# Substitutions in a minibinder against an SRPBCC family protein

The starting design was a helical, 93-residue minibinder that lay with its third helix across a largely hydrophobic surface of its target, an SRPBCC family protein from Actinomycetota. All structures and outcomes here were computed, and none was tested experimentally.

Target sequence: MAGGAVDFAVPAEAAYDFLVDPTQRPRWQSSLRAVELRDGWEPGDPVEAGLRWVDVTWPGLRPRMTLTRAERPGLWAESGEWGAFSADLTLTFTPRAAGCRVLADFEVRAAGRWSPLGRVATVAGVRPVLADLRRAARILGAA

Starting design: NKKSNVDFEKLVDFVLSLFDKFKDLPFEEFRKKFLEEFYKYIDKKIEESDSEEDKKELENFKIGVTILILLGKLNGWSKDKIKDIFEKIIANN

The two are predicted to dock like this:
């Protein structure tokens, strides 16, 4: 597990609703070009555990994503899978007097001979993940 | 557990040479140029491979290189650090 925290100048509910929405992901996750929605979910529908989509990344990787926990506004979690690789991300939202603090915990895992890269990617992913969360905080703070 | 005929040492040598070729570019240019050449190379290897096991290994190599190289570039890692990580992967049967 690796991670860190980012302060948001909006209430936990607003940060949660922005970050959990798969249609908003390309705005704050720098690796994403787009998302492909699955299972008939439409913008405005409830975002509940079990929701699935595909992240379409600029490199061309296409992890299959599942929202695994959706406990508004305090926590959501997702998992992604592609080939021998998988990743989990949990965001935890703690209210503050002037907004909220968002804590990210994540792990990248890889099967078989690739297992050393899972550990490496987990550590190396801290900076990009926090940079993406800081981007989200800037977007929401400018609104 | 069937053994793969994939020559990871040769593949890694190519990846490292390609990293050196583009390492001084800004991240977005690096990503575009590196992946264009790497995907052309690795996709050809996948198409030419003899077995579904080799294809699966090469597909995992494609994913793993994409992750390692782009994260390495974002974190400012040297070719030698990337090589060391590949050596651990190759040694981890």
């Amino acid at each position: 597990m690796a991670g860190g925290a980012v302060d948001f100048a909006v209430p936990a509910e607003a940060a949660y609703d922005f970050l959990v929405d798969p249609t908003q992901r390309p705005r704050w996750q720098s690796s994403l070009r787009a998302v492909e929605l699955r299972d008939g979910w439409e913008p405005g529908d409830p975002v509940e555990a079990g929701l699935r989509w595909v992240d379409v990344t600029w490199p061309g990787l296409r992890p299959r994503m599942t929202l695994t926990r959706a406990e508004r506004p305090g926590l959501w979690a997702e998992s992604g899978e592609w080939g021998a690789f998988s990743a989990d991300l949990t965001l935890t939202f703690t209210p503050r007097a002037a907004g909220c603090r968002v804590l990210a915990d994540f792990e990248v895992r890889a099967a078989g001979r690739w297992s050393p890269l899972g550990r490496v990617a987990t550590v190396a992913g801290v900076r990009p993940v926090l940079a993406d969360l800081r981007r989200a905080a800037r977007i929401l703070g400018a609104a | 557990n069937k053994k793969s005929n994939v020559d990871f040492e040769k593949l890694v040598d190519f990846v490292l040479s390609l990293f050196d070729k583009f390492k001084d570019l800004p991240f977005e240019e690096f990503r575009k140029k590196f992946l264009e050449e790497f995907y052309k190379y690795i996709d050809k290897k996948i198409e030419e491979s003899d077995s579904e096991e080799d294809k699966k290994e090469l597909e995992n190599f494609k994913i793993g290189v994409t992750i390692l190289i782009l994260l390495g570039k974002l974190n400012g890692w040297s070719k030698d650090k990337i090589k060391d990580i590949f050596e651990k992967i190759i040694a981890n049967n």

At the centre, binder I63 and I67 rested on target strand residues W82 and F85, while binder N60 and N75 hydrogen-bonded to the backbone of target A84 and A124, respectively. Helix 2 met the target loop containing W58 and P59, and helix 4 ran beside target R113 to V120.

Every substitution was in the binder, and each mutant was compared with its parent sequence, the best design up to that point.

## 1. T66->V and I85->V

T66->V with I85->V was predicted to be beneficial, and this mutant became the parent sequence. Binder V66 in helix 3 kept target L61 but left P59, while V85 in helix 4 still met target V120. Binder I67 and I89 gained target L117. Replacing a hydroxyl with a methyl beside leucine plausibly helped, although neither substitution was tested alone.

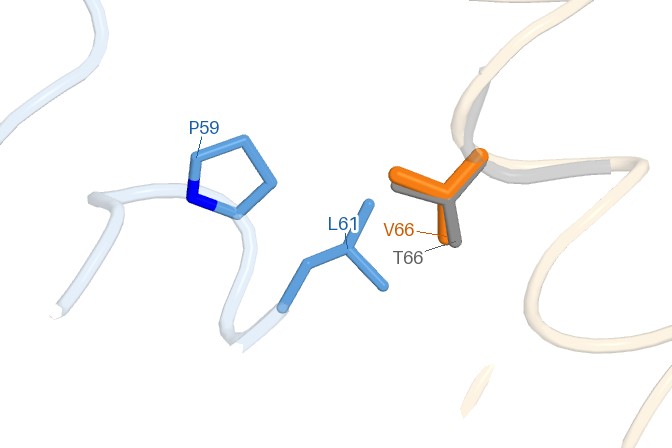
T66->V beside target P59 and L61, with the old side chain gray, the new one orange and target residues blue. Here and below, any dashes link polar atoms that lie close in one sampled model; the discussion ignores those that don't recur across predictions.

## 2. F8->L and I89->V

F8->L with I89->V was predicted to be neutral, so the parent sequence stayed. In helix 1, leucine preserved the contact with target R113. Binder V89 lost target L117 but hydrogen-bonded through its backbone to R113, perhaps an even trade.

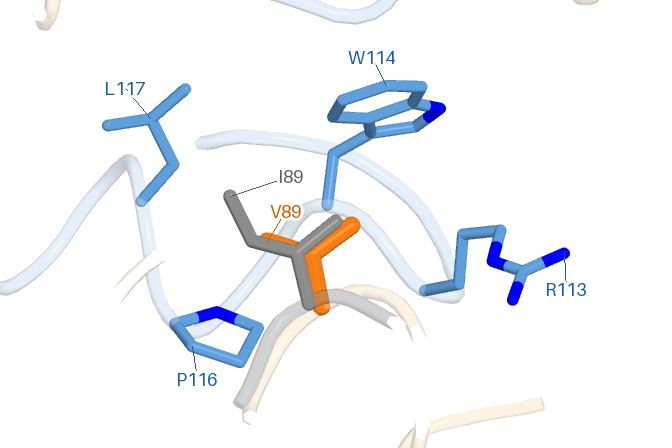
I89->V near target R113, W114, P116 and L117.

## 3. E57->D and E87->D

Predicted binding was essentially unchanged by E57->D and E87->D. Binder position 57 in helix 3 only grazed target W114 before and after, and position 87 in helix 4 made no lasting contact. Shortening these acidic side chains apparently removed little of use.

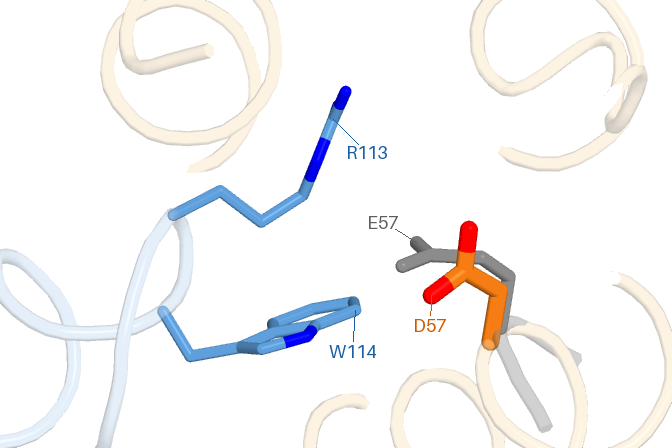
E57->D near target R113 and W114.

## 4. I63->T and N75->W

I63->T with N75->W gave a far poorer predicted binder. Binder T63 still touched target W82 and F85 but lost L61. At the end of helix 3, W75 lost asparagine's hydrogen bond to target A124 and found no stable partner. Either the polar group in the hydrophobic centre or the missing bond could explain the drop.

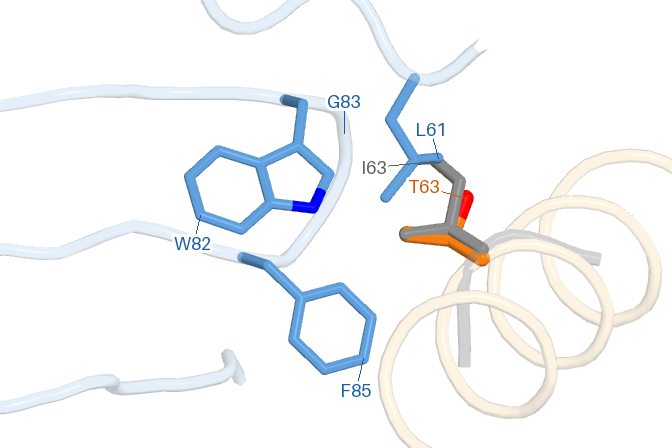
I63->T among target L61, W82, G83 and F85.

## 5. I67->T and L70->F

Together, I67->T and L70->F were expected to hurt. Binder T67 exchanged nonpolar contact with target W82 for a hydrogen bond, while F70, a turn further along, spread from target P59 onto S31, W58 and L61. Binder N60 lost its bond to target A84. The ring's wider reach apparently did not offset these losses.

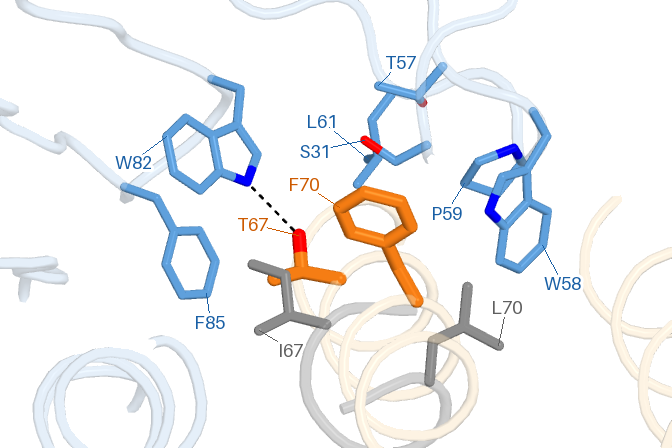
I67->T and L70->F with target S31, W58, P59, L61, W82 and F85.

## 6. N75->E and N93->W

Predicted binding was weaker with N75->E and N93->W. Binder E75 traded the backbone bond at target A124 for a salt bridge with R127, and terminal W93 leaned on target R113 where asparagine had hydrogen-bonded. Charged glutamate cannot donate a hydrogen bond as an amide can, and the salt bridge may have been a poor replacement.

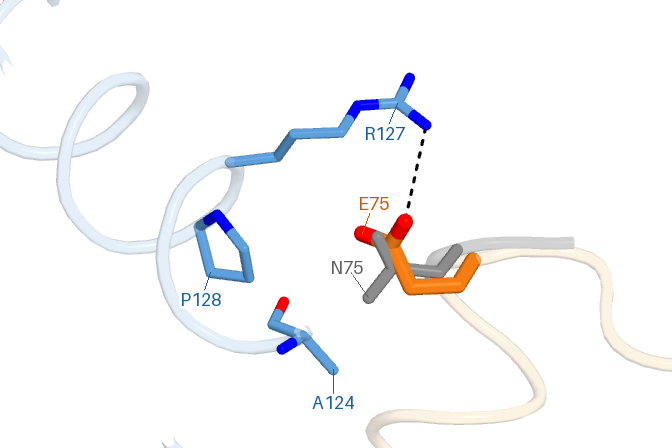
N75->E beside target A124, R127 and P128.

## 7. F8->H and I67->A

F8->H with I67->A was predicted to be strongly deleterious. Binder A67 no longer reached target W82, F85 or L117, and H8 only brushed target R113. Alanine probably left a cavity in the hydrophobic centre, though histidine may have contributed too.

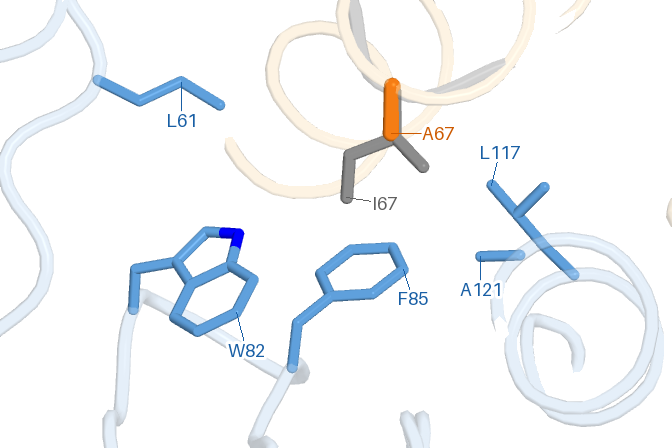
I67->A among target L61, W82, F85, L117 and A121.

## 8. R31->K and N92->E

R31->K with N92->E made a poorer predicted binder. In helix 2, binder R31 had lain against target W58 and P59, whereas lysine scarcely reached W58. In helix 4, E92 still touched target R113 but lost hydrogen bonds to S115 and the backbone of G112 and R113. Either loss could have mattered.

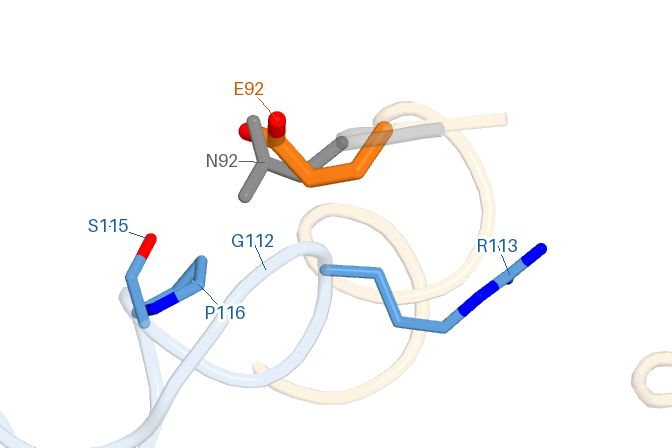
N92->E beside target G112, R113, S115 and P116.

## 9. R31->M and I89->T

Predicted binding was stronger with R31->M and I89->T, and both entered the parent sequence. Binder M31 kept target W58 but lost P59. Binder T89 kept target L117 and shifted from R113 and W114 to P116 and V120. In helix 3, V66, I67 and L70 gained target P59, L61 and S31, respectively, although other contacts lapsed. An uncharged chain against tryptophan, or a resettled interface, might explain the gain.

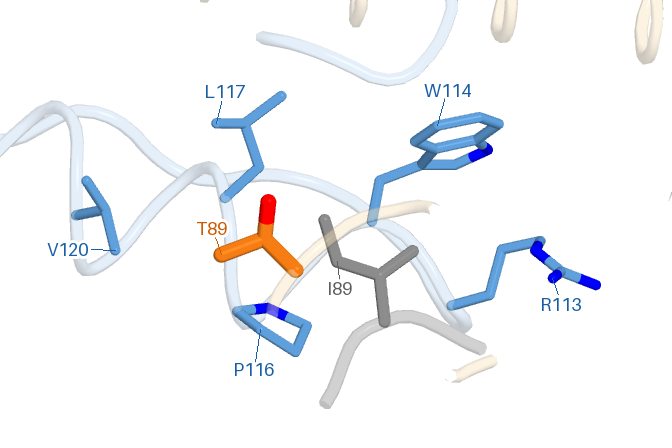
I89->T near target R113, W114, P116, L117 and V120.

## 10. L74->I and T89->V

L74->I with T89->V was expected neither to help nor to hurt. Binder I74 in helix 3 kept target P128, and V89 kept target P116, L117 and V120. Valine resembles threonine in shape, so the hydroxyl seemed dispensable.

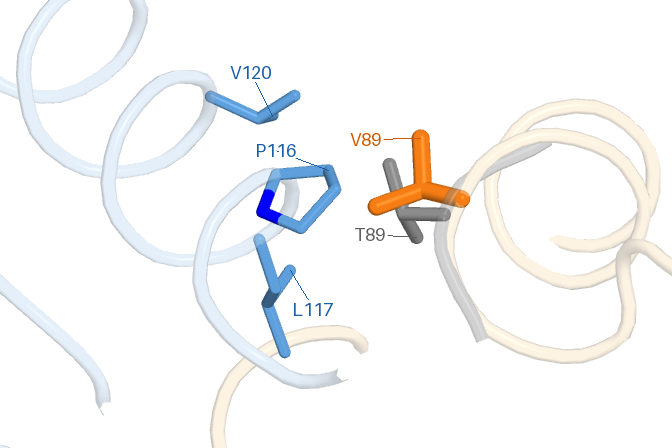
T89->V against target P116, L117 and V120.

## 11. E9->K and T89->V

E9->K with T89->V was predicted to be neutral. Binder position 9 in helix 1 had no persistent target contact with either charge, and V89 again reproduced threonine's contacts.

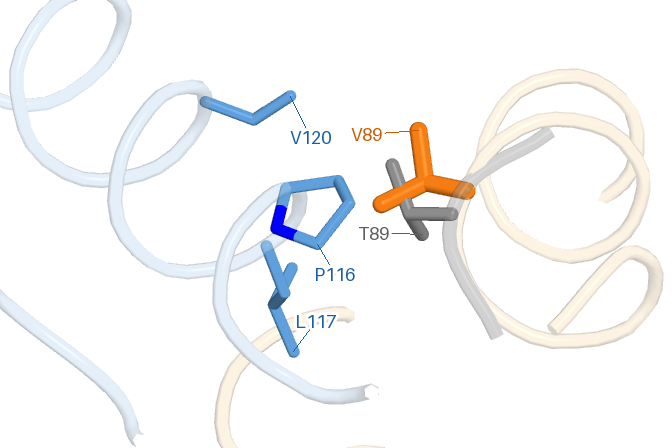
T89->V with target P116, L117 and V120.

## 12. I67->M and N93->W

I67->M with N93->W gave a comparable predicted binder. Binder M67 retained target L61, W82 and F85, suggesting that another large nonpolar chain could fill this space. Binder W93 kept a hydrogen bond to the backbone of target R113 and added contact with W114, without evident benefit.

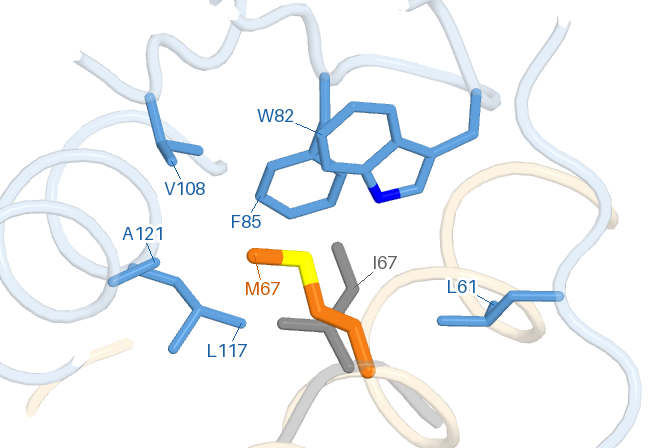
I67->M among target L61, W82, F85 and L117.

## 13. F8->W and I67->M

F8->W and I67->M left predicted binding about the same. Binder W8 met target R113 and W114 as phenylalanine had, while M67 kept isoleucine's partners and also reached target L117. The parent's side chains were apparently large enough already.

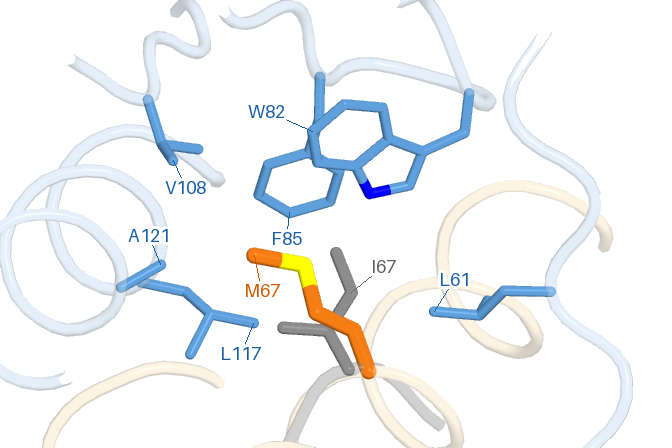
I67->M surrounded by target L61, W82, F85, V108, L117 and A121.

## 14. E57->G and T89->S

The pair E57->G and T89->S was predicted to be neutral. Binder G57 gave up only glancing contacts with target R113 and W114. Binder S89 lost target V120 but held P116 and L117, so a small side chain seemed sufficient.

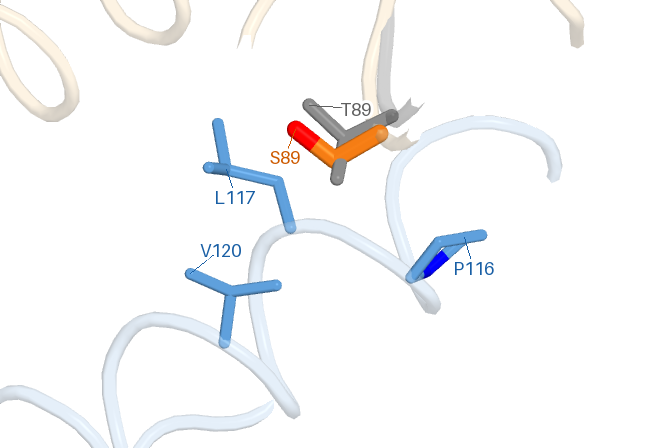
T89->S beside target P116, L117 and V120.

## 15. L35->Q and N93->H

L35->Q with N93->H was predicted to be deleterious. Binder Q35 in helix 2 kept target P59 and added G60, but binder L70 and K73 lost target W58. Binder H93 lost the backbone bond to target R113. A polar amide may have unsettled the fit around the proline loop, though the substitutions' effects could not be separated.

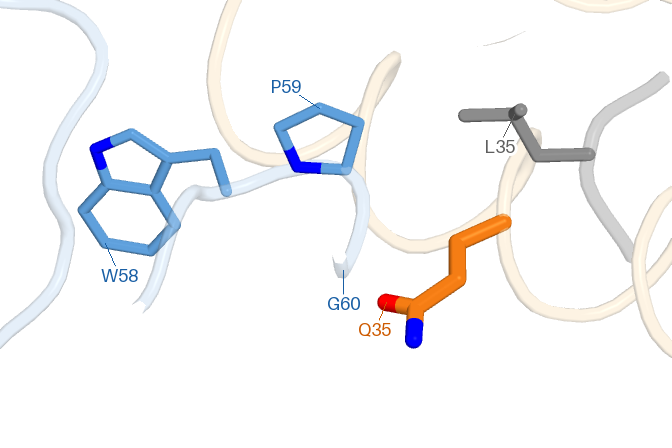
L35->Q beside target W58, P59 and G60.

## 16. Y39->S and L71->M

Y39->S with L71->M was expected to hurt. In helix 2, the short S39 lost tyrosine's hydrogen bond to the backbone of target P59. In helix 3, M71 moved from target A121 to A124 and P128, while binder I67 lost target L61 and binder L70 lost target S31 and P59. A looser hold on the proline loop was a plausible cause.

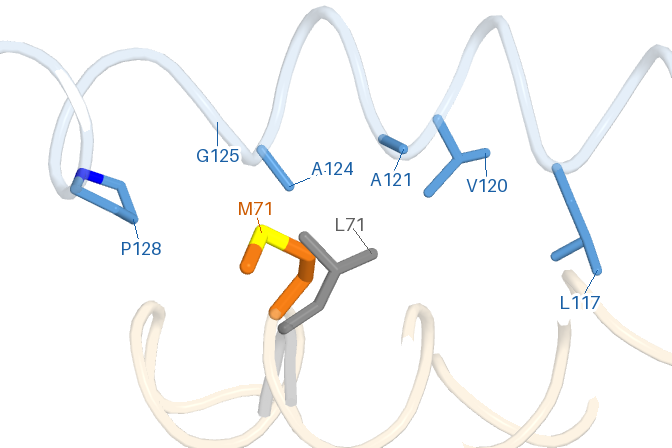
L71->M near target A121, A124 and P128.

## The final design and what the target wants

The best predicted binder was mutant 9, which carried R31->M, T66->V, I85->V and I89->T and had a confidently modelled interface.

Final design: NKKSNVDFEKLVDFVLSLFDKFKDLPFEEFMKKFLEEFYKYIDKKIEESDSEEDKKELENFKIGVVILILLGKLNGWSKDKIKDVFEKTIANN

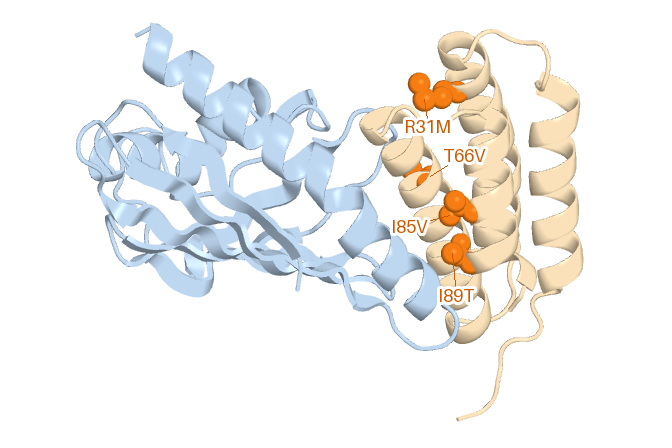
The final complex, with the target pale blue, the binder pale orange and the substituted side chains as orange spheres.

The predictions favored a nonpolar face on binder helix 3: isoleucine at 63 and isoleucine or methionine at 67 against target L61, W82 and F85, with V66 and L70 covering target P59. They also favored designs with nonpolar M31 and L35 against the target's W58 and P59, and with binder Y39, N60 and N75 hydrogen-bonded to the target backbone. Binder positions 9, 57, 87 and 89 were tolerant of the changes tried.

Because substitutions came in pairs, these preferences remained inferences. The predictions argued against small or polar residues at binder 63 and 67, and against giving up hydrogen bonds to the target backbone for added bulk or charge.